# Tuning a minibinder against a DNA-binding response regulator

The target is a DNA-binding response regulator from Alphaproteobacteria.

Target sequence: MVASDRPDQSDPFRPTVGGGPKVQQASLNIIIADDHPLFRGALRQTLETIFDQIAIHEAGALEQVGEQLEISEDIDLVLLDLSMPGVRGFSGLLYLRAQYPSIPVVIVSASEDVPTIRRCMEFGASGFIPKSLSIDAIAQGIRAVLNGETWVPESIDLSAPYSDEITELVERLNTLTPQQVRVLMMLSEGLLNKQIAYELSVSEATVKAHVSAILQKLNVDSRTQAVIAAAKIEAGQWQSISVKN

Starting binder sequence: MASREEVLEAVEKILEKAKDEELKEKIRRLRELVKEDKISEALNEMEEVYDGVKGDEELRKLFLFAAFRMATYIGAPMGDIILKAMIKKMRQ

Predicted complex (target, then binder):
Amino acid sequence: MVASDRPDQSDPFRPTVGGGPKVQQASLNIIIADDHPLFRGALRQTLETIFDQIAIHEAGALEQVGEQLEISEDIDLVLLDLSMPGVRGFSGLLYLRAQYPSIPVVIVSASEDVPTIRRCMEFGASGFIPKSLSIDAIAQGIRAVLNGETWVPESIDLSAPYSDEITELVERLNTLTPQQVRVLMMLSEGLLNKQIAYELSVSEATVKAHVSAILQKLNVDSRTQAVIAAAKIEAGQWQSISVKN
Amino acid sequence: MASREEVLEAVEKILEKAKDEELKEKIRRLRELVKEDKISEALNEMEEVYDGVKGDEELRKLFLFAAFRMATYIGAPMGDIILKAMIKKMRQ
């Protein structure tokens, strides 16, 4: 049946007006993937205030998002927190975009730095919503994405020039052993040498040797610079990173 | 950060569904490399496992999830770079 509903009603749950017959969506189905119950509750309440006829599905882990996407054909959007336990960096985003390419993913994150936002958009996110945004800005972003657009905060200029330093860093990273890669990743997470030693079942002296070797191989002067250098890396061949062993 | 046990669980699911004995042997080798925390060799073996699963949609799905677990175990930013490279190869 072709409905004759006109768009002059302010109904945020309606599909984008495209000049043909309007199709009224029965409900909007969104997955919130965040492991913080209080933030999930606040985000749910915000979305329920903003959108009529919304169904919200919650997930505390990426596997649960995948399970829900496998059993439901009606999911319109995934709101993905980058900092859930067992999900680090952008691996969750990369996975969802590769496995479920028809489902837009919007990142919701405490981070607001341009490199993080740029990386998310490069990896196929449809939008990036800092957790600090006002209700109105969150609504604007979600509506834009549901209309098929990409969205980032207005203060972010993704067209800025980007240097080729990443290629040089990738080549230096290719010289790290697998353990050195793991140590570098734990350093970027803020773990102390003692914590890293515990995780790897090695001595603190061994961790210090790995850190020293990492600094030399990356041509940086400090742990902090190594973390910053690693954070600037863009995708490379997985073989190149593992060859040093 | 995913644990090594989560990587092993994902690898086991591929093994359970695989029917080809040559593929099963590669997956068993991958499992042992992960158990021994030999990430460089494990990543090389994942490439061999992918060659054996790429024609089977269910196995490809399970492989992609195992790749995700491995990337998360490795951690950002290196895990992300590796996963993006794997995904790129899977689209060829």
């Amino acid at each position: 049946m072709v409905a004759s509903d006109r768009p002059d009603q302010s109904d945020p749950f309606r599909p984008t007006v495209g000049g043909g017959p309007k199709v009224q969506q029965a409900s909007l189905n969104i997955i919130i993937a965040d492991d913080h119950p209080l933030f999930r509750g606040a985000l749910r309440q915000t979305l329920e205030t903003i959108f009529d006829q919304i169904a919200i599905h919650e997930a505390g882990a990426l596997e649960q998002v995948g399970e829900q996407l496998e059993i439901s054909e009606d999911i319109d959007l995934v709101l993905l927190d980058l900092s859930m336990p067992g999900v680090r960096g952008f691996s969750g985003l990369l996975y969802l975009r590769a496995q479920y390419p028809s489902i837009p993913v919007v990142i919701v994150s405490a981070s607001e730095d341009v490199p993080t936002i740029r990386r998310c958009m490069e990896f196929g996110a449809s939008g990036f919503i800092p957790k600090s945004l006002s209700i109105d800005a969150i609504a604007q972003g979600i509506r834009a994405v549901l209309n098929g657009e990409t969205w980032v905060p207005e203060s972010i200029d993704l067209s800025a020039p980007y240097s080729d330093e990443i290629t040089e860093l990738v080549e230096r990273l290719n010289t790290l052993t697998p353990q050195q890669v793991r140590v570098l990743m734990m350093l970027s997470e803020g773990l102390l040498n003692k914590q890293i030693a515990y995780e790897l079942s090695v001595s603190e002296a061994t961790v210090k040797a790995h850190v020293s070797a990492i600094l030399q191989k990356l041509n940086v002067d400090s742990r902090t610079q190594a973390v910053i250098a690693a954070a600037k890396i863009e995708a490379g061949q997985w073989q190149s990173i593992s060859v040093k062993n | 950060m995913a644990s090594r046990e989560e990587v092993l669980e994902a690898v086991e699911k591929i093994l359970e569904k695989a029917k080809d004995e040559e593929l099963k042997e590669k997956i068993r080798r991958l499992r042992e490399l992960v158990k021994e925390d030999k990430i460089s060799e494990a990543l090389n073996e994942m490439e061999e496992v992918y060659d054996g699963v790429k024609g089977d949609e269910e196995l490809r799905k399970l492989f992609l999830f195992a790749a995700f677990r491995m990337a998360t175990y490795i951690g950002a930013p290196m895990g992300d770079i590796i996963l993006k490279a794997m995904i790129k190869k899977m689209r060829q």

All structures and binding outcomes here are computational predictions, and none has been measured.

## Trial 1

In binder helix 4, changing Phe63 to Ala and Tyr73 to Leu is strongly disfavored by the calculation, relative to the starting design. Neither original residue holds a steady contact with the target, yet the variant has no reliable pose. The rings may support the binder's own fold, but the contacts offer no explanation.

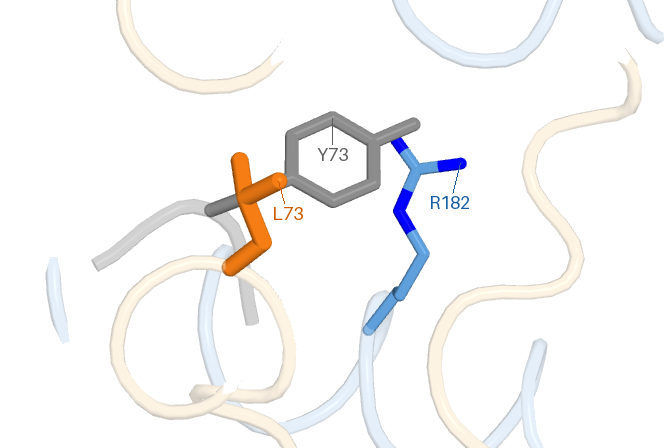
Tyr73 to Leu near target Arg182, overlaid on the earlier pose, with the old side chain gray, the new one orange and the target blue. Each close-up shows one of several predicted models, with close polar atoms joined by dashes; the text counts only contacts that most of the models share.

## Trial 2

The calculation strongly disfavors Pro77 to Phe in binder helix 5. The compact proline rests against target Ala230, Ala231 and Ile233, whereas the variant cannot be placed with confidence. A bulky aromatic ring may not fit against this stretch of the target.

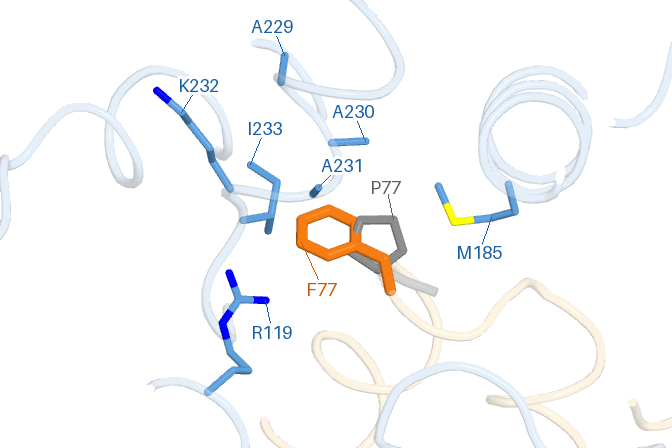
Pro77 to Phe, overlaid on the earlier pose, with target Ala230, Ala231 and Ile233.

## Trial 3

Glu47 to His, Tyr73 to Asp and Ile81 to Val are disfavored together. In the starting binder, Glu47 of helix 3 touches target Trp238, and Ile81 of helix 5 meets target Ile233. Valine could leave a gap there, but the new pose is uncertain and no single substitution can be blamed.

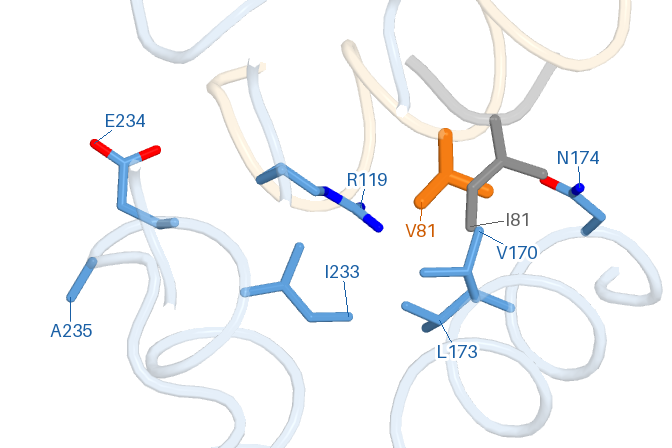
Ile81 to Val, with target Leu173, Asn174 and Ile233.

## Trial 4

Combining Leu43 to Phe, Ala76 to Gly and Met78 to Ala is disfavored. Binder Leu43 and Ala76 only graze the target, while Met78 lies against target Val181 and Met185. No clear pose emerges afterward, perhaps because alanine gives up that hydrophobic packing or glycine loosens helix 5.

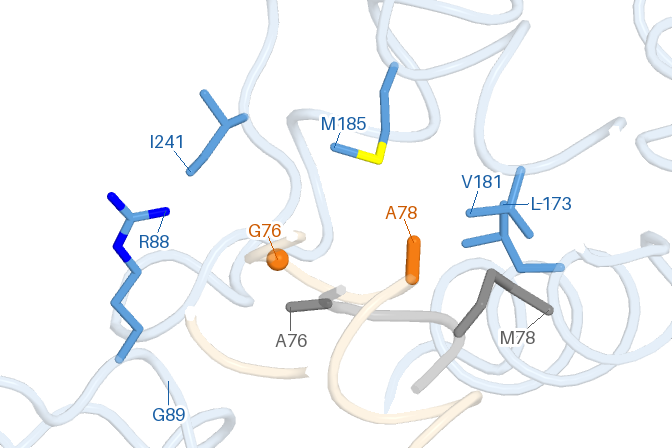
Met78 to Ala and Ala76 to Gly, with target Arg88, Gly89, Val181 and Met185.

## Trial 5

Ala76 to Ser, Pro77 to Glu and Ile87 to Ala, all in binder helix 5, are strongly disfavored. Glutamate brings charge to the proline's nonpolar site, and alanine shortens a side chain that reaches target Leu94 and Ala98. Either could be costly, though the variant's contacts are unresolved.

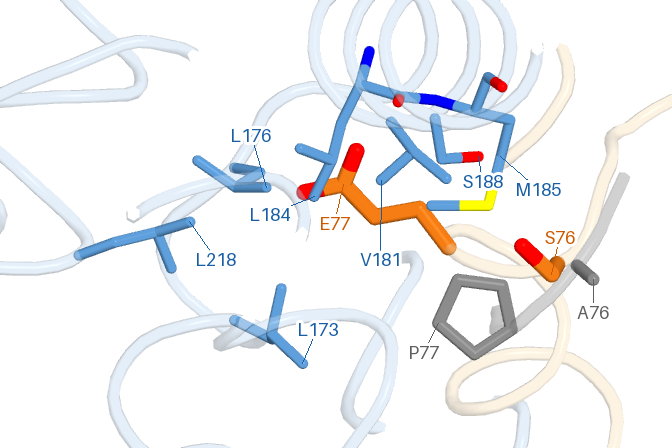
Pro77 to Glu and Ala76 to Ser, overlaid on the earlier pose, with target Val181, Leu184 and Met185.

## Trial 6

Pairing Phe68 to Tyr with Ile87 to Ala is disfavored by the calculation. Binder Phe68, on helix 4, nestles among target Leu62, Val87, Ser91 and Tyr95, and the variant finds no dependable placement. Burying a hydroxyl may carry a penalty, but the shortened residue 87 could equally be responsible.

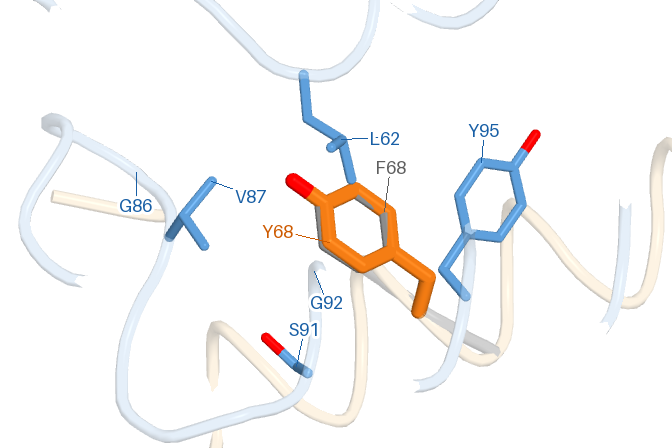
Phe68 to Tyr, overlaid on the earlier pose, with target Leu62, Val87, Ser91 and Tyr95.

## Trial 7

The set of Ser40 to Glu, Met78 to Phe and Asp80 to Ala is strongly disfavored. Binder Ser40 is peripheral, but Asp80 hydrogen-bonds to the backbone of target Phe90 and Ser91, which an alanine side chain cannot do. That loss, or a rigid ring replacing flexible Met78, may explain why no convincing pose remains.

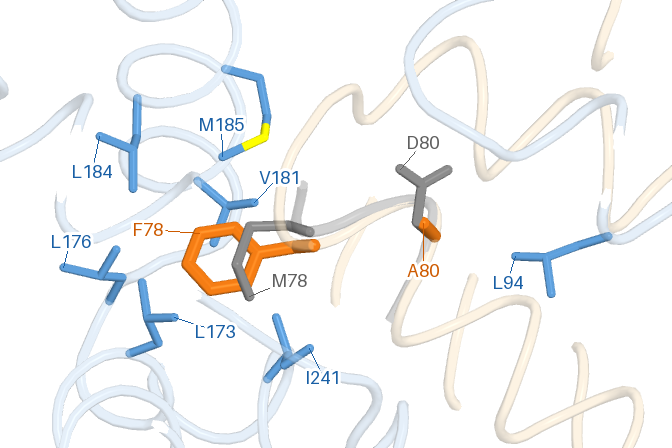
Met78 to Phe and Asp80 to Ala, overlaid on the earlier pose, with target Leu94, Val181 and Met185.

## Trial 8

Glu47 to Thr with Arg69 to Lys is roughly neutral, so the starting design remains the best design so far. Lysine preserves the salt bridge to target Glu63, while threonine loses the contact with target Trp238. The pose shifts, and binder Lys61 gains packing against target Glu70. Either positive side chain seems adequate at position 69.

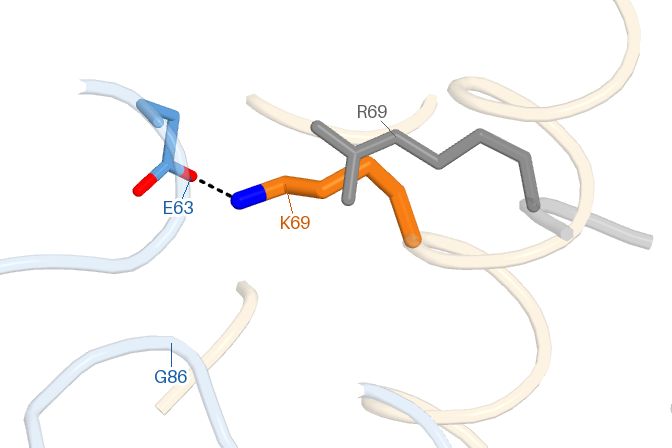
Arg69 to Lys, with target Glu63 and Gly86.

## Trial 9

Lys84 to Leu, in binder helix 5, is favored by the calculation and gives the best design so far. Lysine forms a salt bridge with target Glu122 and touches Phe123; leucine instead lies against target Asn174.

The pose also shifts, adding a backbone hydrogen bond from binder Lys61 to target Gln99 and bringing binder Pro77 against target Glu234. Giving up a salt bridge apparently pays here by letting the binder settle differently.

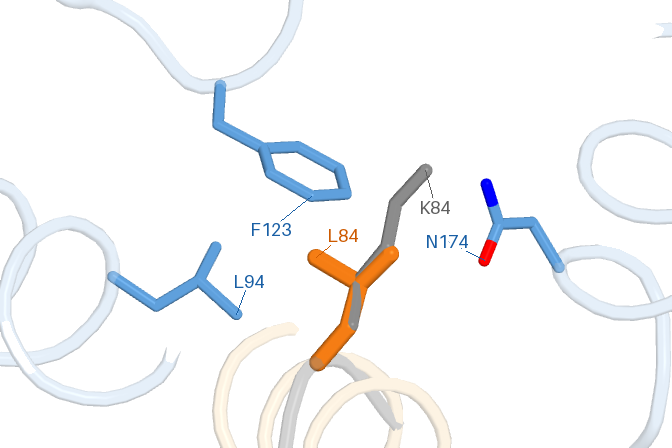
Lys84 to Leu, with the old binder overlaid on the new pose, near target Leu94, Phe123 and Asn174.

## Trial 10

With Leu84 carried forward, Ile39 to Met and Thr72 to Tyr are strongly disfavored. Binder Ile39 hardly reaches the target, but Thr72 fits against the target loop from Gly86 to Arg88 and hydrogen-bonds to Ser91. The variant's placement is uncertain; tyrosine may be too large for this site.

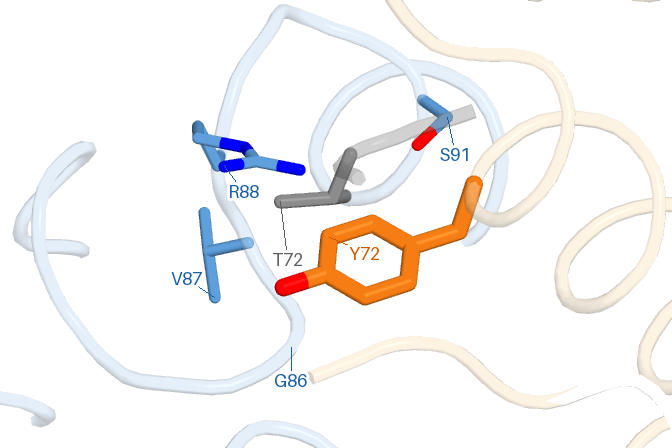
Thr72 to Tyr, with target Gly86, Val87, Arg88 and Ser91.

## Trial 11

On its own, Pro77 to Leu is strongly disfavored. The binder's proline now contacts target Ile233 and Glu234, and its replacement leaves no trustworthy pose. With these neighboring binder residues, the site may depend on proline's small size or constrained backbone.

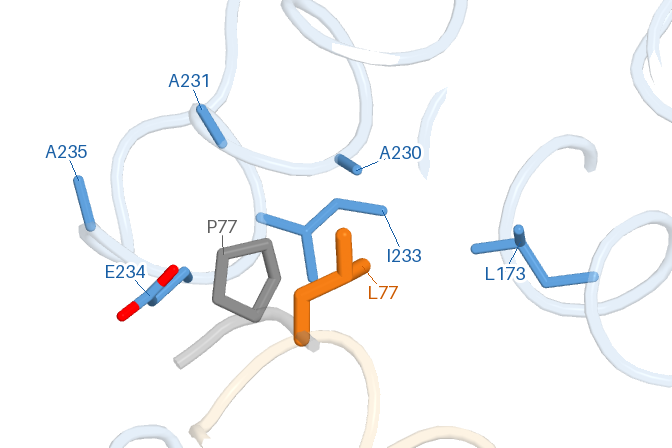
Pro77 to Leu, with target Ala230, Ile233 and Glu234.

## Trial 12

The calculation strongly disfavors Leu64 to Tyr in binder helix 4. Leucine sits against Tyr95, Ala98 and Gln99 on a target helix. The tyrosine variant has no well-defined pose, suggesting too little room between the helices for a long, rigid side chain.

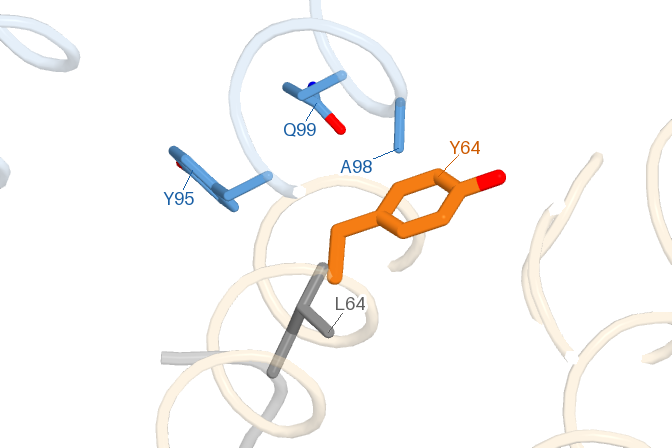
Leu64 to Tyr, with target Tyr95, Ala98 and Gln99.

## Trial 13

Together, Ser40 to His, Ala71 to Gly and Pro77 to Thr are strongly disfavored. Of these binder residues, only Pro77 has substantial target contacts, and the new ones cannot be assigned. Threonine may disturb that packing, while glycine may destabilize helix 4.

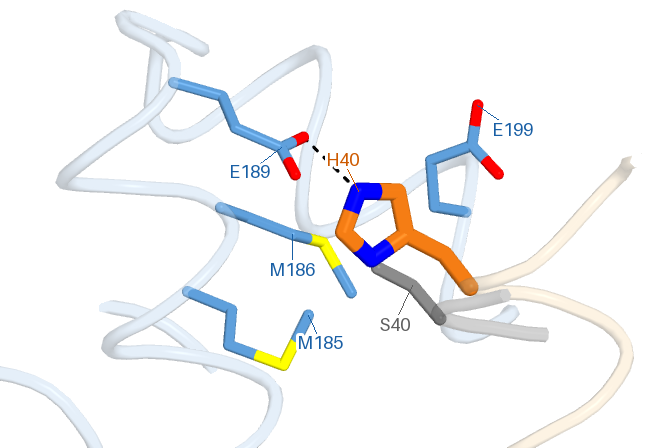
Ser40 to His, with target Met185, Met186, Glu189 and Glu199.

## Trial 14

Ile81 to Leu and Met86 to Phe, both in binder helix 5, are strongly favored and carried forward. Leucine keeps the contacts with target Leu173 and Val181 that isoleucine makes in the shifted pose. Met86 has no steady partner in that pose, whereas phenylalanine reaches target Pro178.

Elsewhere, binder Glu47 gains a hydrogen bond to the backbone of target Gln179, and binder Asp80 gains packing and a hydrogen bond with target Trp238. Aromatic rings often stack well on proline, a plausible source of the gain, but neither substitution is tested alone.

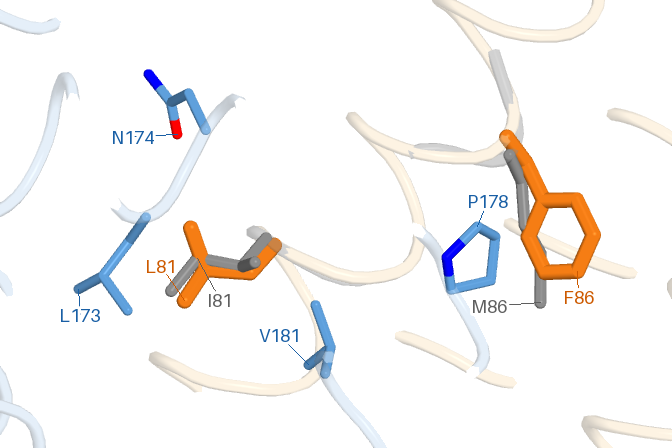
Ile81 to Leu and Met86 to Phe, with target Leu173, Asn174, Pro178 and Val181.

## Trial 15

Thr72 to Asn, Ala76 to Val and Pro77 to Leu are favored, and all join the best design so far. Asparagine trades threonine's loop packing for backbone-mediated hydrogen bonds with target Arg88 and also bonds to target Ser91. Valine presses against target Trp238, which alanine only brushes. Leucine keeps proline's contacts with target Ile233, Glu234 and Trp238 and adds Ala230. Binder Glu47 loses its bond to target Gln179.

Pro77 to Leu is strongly disfavored in trial 11, so its effect appears to depend on context. The accompanying substitutions, or those of trial 14, may help accommodate it.

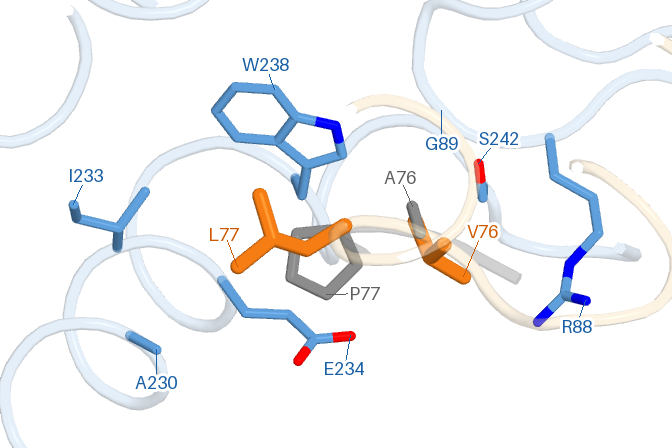
Pro77 to Leu and Ala76 to Val, with target Ala230, Ile233, Glu234 and Trp238.

## Trial 16

Changing Asn72 to Ile, Asp80 to Ala and Leu84 to Tyr is strongly disfavored. The first two remove side chains that hydrogen-bond to target Arg88, Phe90, Ser91 and Trp238, and the third adds bulk beside target Asn174. No reliable pose results, plausibly because those polar groups lose their partners.

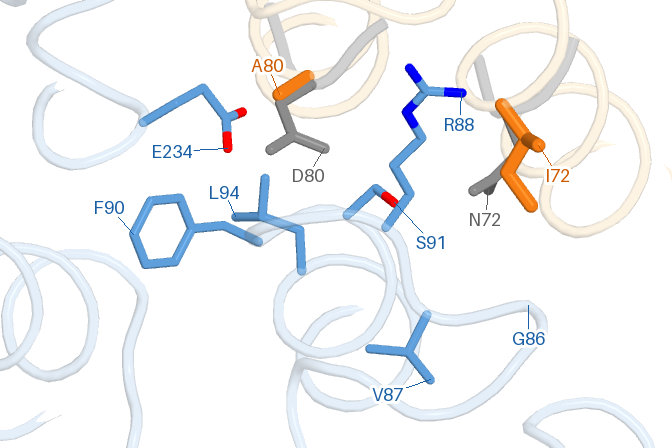
Asp80 to Ala and Asn72 to Ile, with target Arg88, Phe90, Ser91 and Leu94.

## Trial 17

Lys61 to Asn with Asp80 to Thr is strongly disfavored by the calculation. Binder Asn61 still touches target Gln99 but loses the hydrogen bond to it and the salt bridge to target Glu70. Binder Thr80 contacts target Phe123 and Trp238 without any of aspartate's hydrogen bonds. A new bond from binder Asn72 to the backbone of target Gly86 apparently cannot compensate.

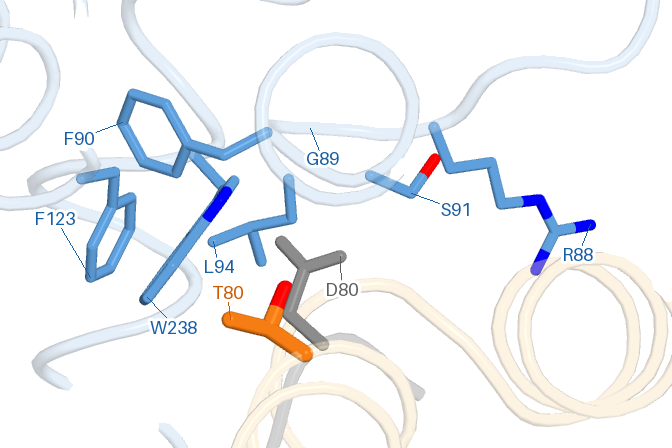
Asp80 to Thr, with target Phe90, Ser91, Phe123 and Trp238.

## Trial 18

In binder helix 5, Met78 to Arg is strongly disfavored. Methionine lies against target Leu184 and Met185, while arginine retains only Met185. Binder Leu77 and Asp80 also lose hold of target Trp238, suggesting that a charge on this hydrophobic patch unsettles nearby contacts.

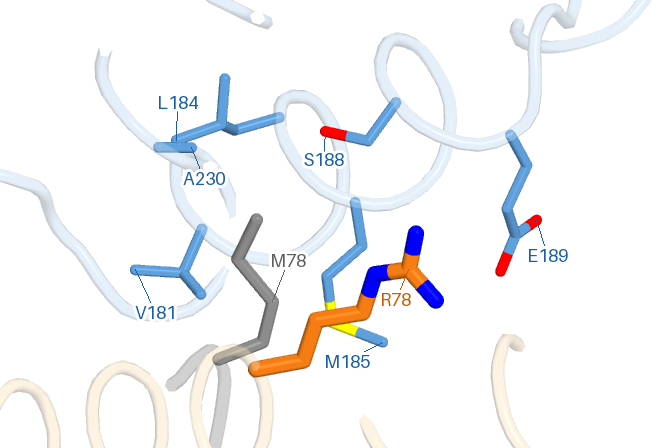
Met78 to Arg, with target Val181, Leu184 and Met185.

## The resulting design

The best design overall comes from trial 15 and is strongly favored over the start by the calculation. It carries Thr72 to Asn, Ala76 to Val, Pro77 to Leu, Ile81 to Leu, Lys84 to Leu and Met86 to Phe.

Final binder sequence: MASREEVLEAVEKILEKAKDEELKEKIRRLRELVKEDKISEALNEMEEVYDGVKGDEELRKLFLFAAFRMANYIGVLMGDLILLAFIKKMRQ

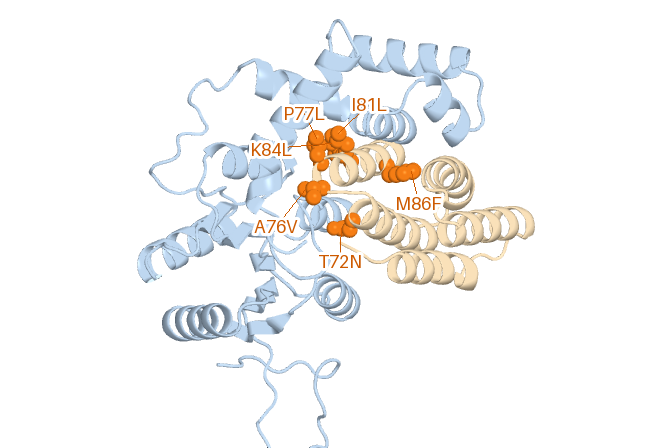
The final complex, with the target pale blue, the binder pale orange and side chains that differ from the start as orange spheres.

## What this target wants from a binder

The predictions favor an interface carried by binder helices 4 and 5. On helix 4, hydrophobic Leu64, Phe65 and Phe68 gather around target Tyr95, flanked by positive side chains at 61 and 69 that pair with target Glu70 and Glu63. Short polar side chains, binder Asn72 and Asp80, suit the target backbone between Arg88 and Ser91.

Along the rest of helix 5, the predictions mostly favor nonpolar residues. These include Met78 against target Leu184 and Met185, Ile87 against target Leu94 and Ala98, and Leu84, the only substitution favored alone. Binder Leu81 and Phe86 are favored as a pair, and Val76 and Leu77, beside target Trp238, in company with Asn72.

The predictions argue against tyrosine at 64, arginine at 78, and phenylalanine or leucine at 77 without supporting substitutions. Less certainly, because the evidence comes from combinations, they also discourage a bulky ring at 72, alanine at 78 or 87, and replacing Asp80.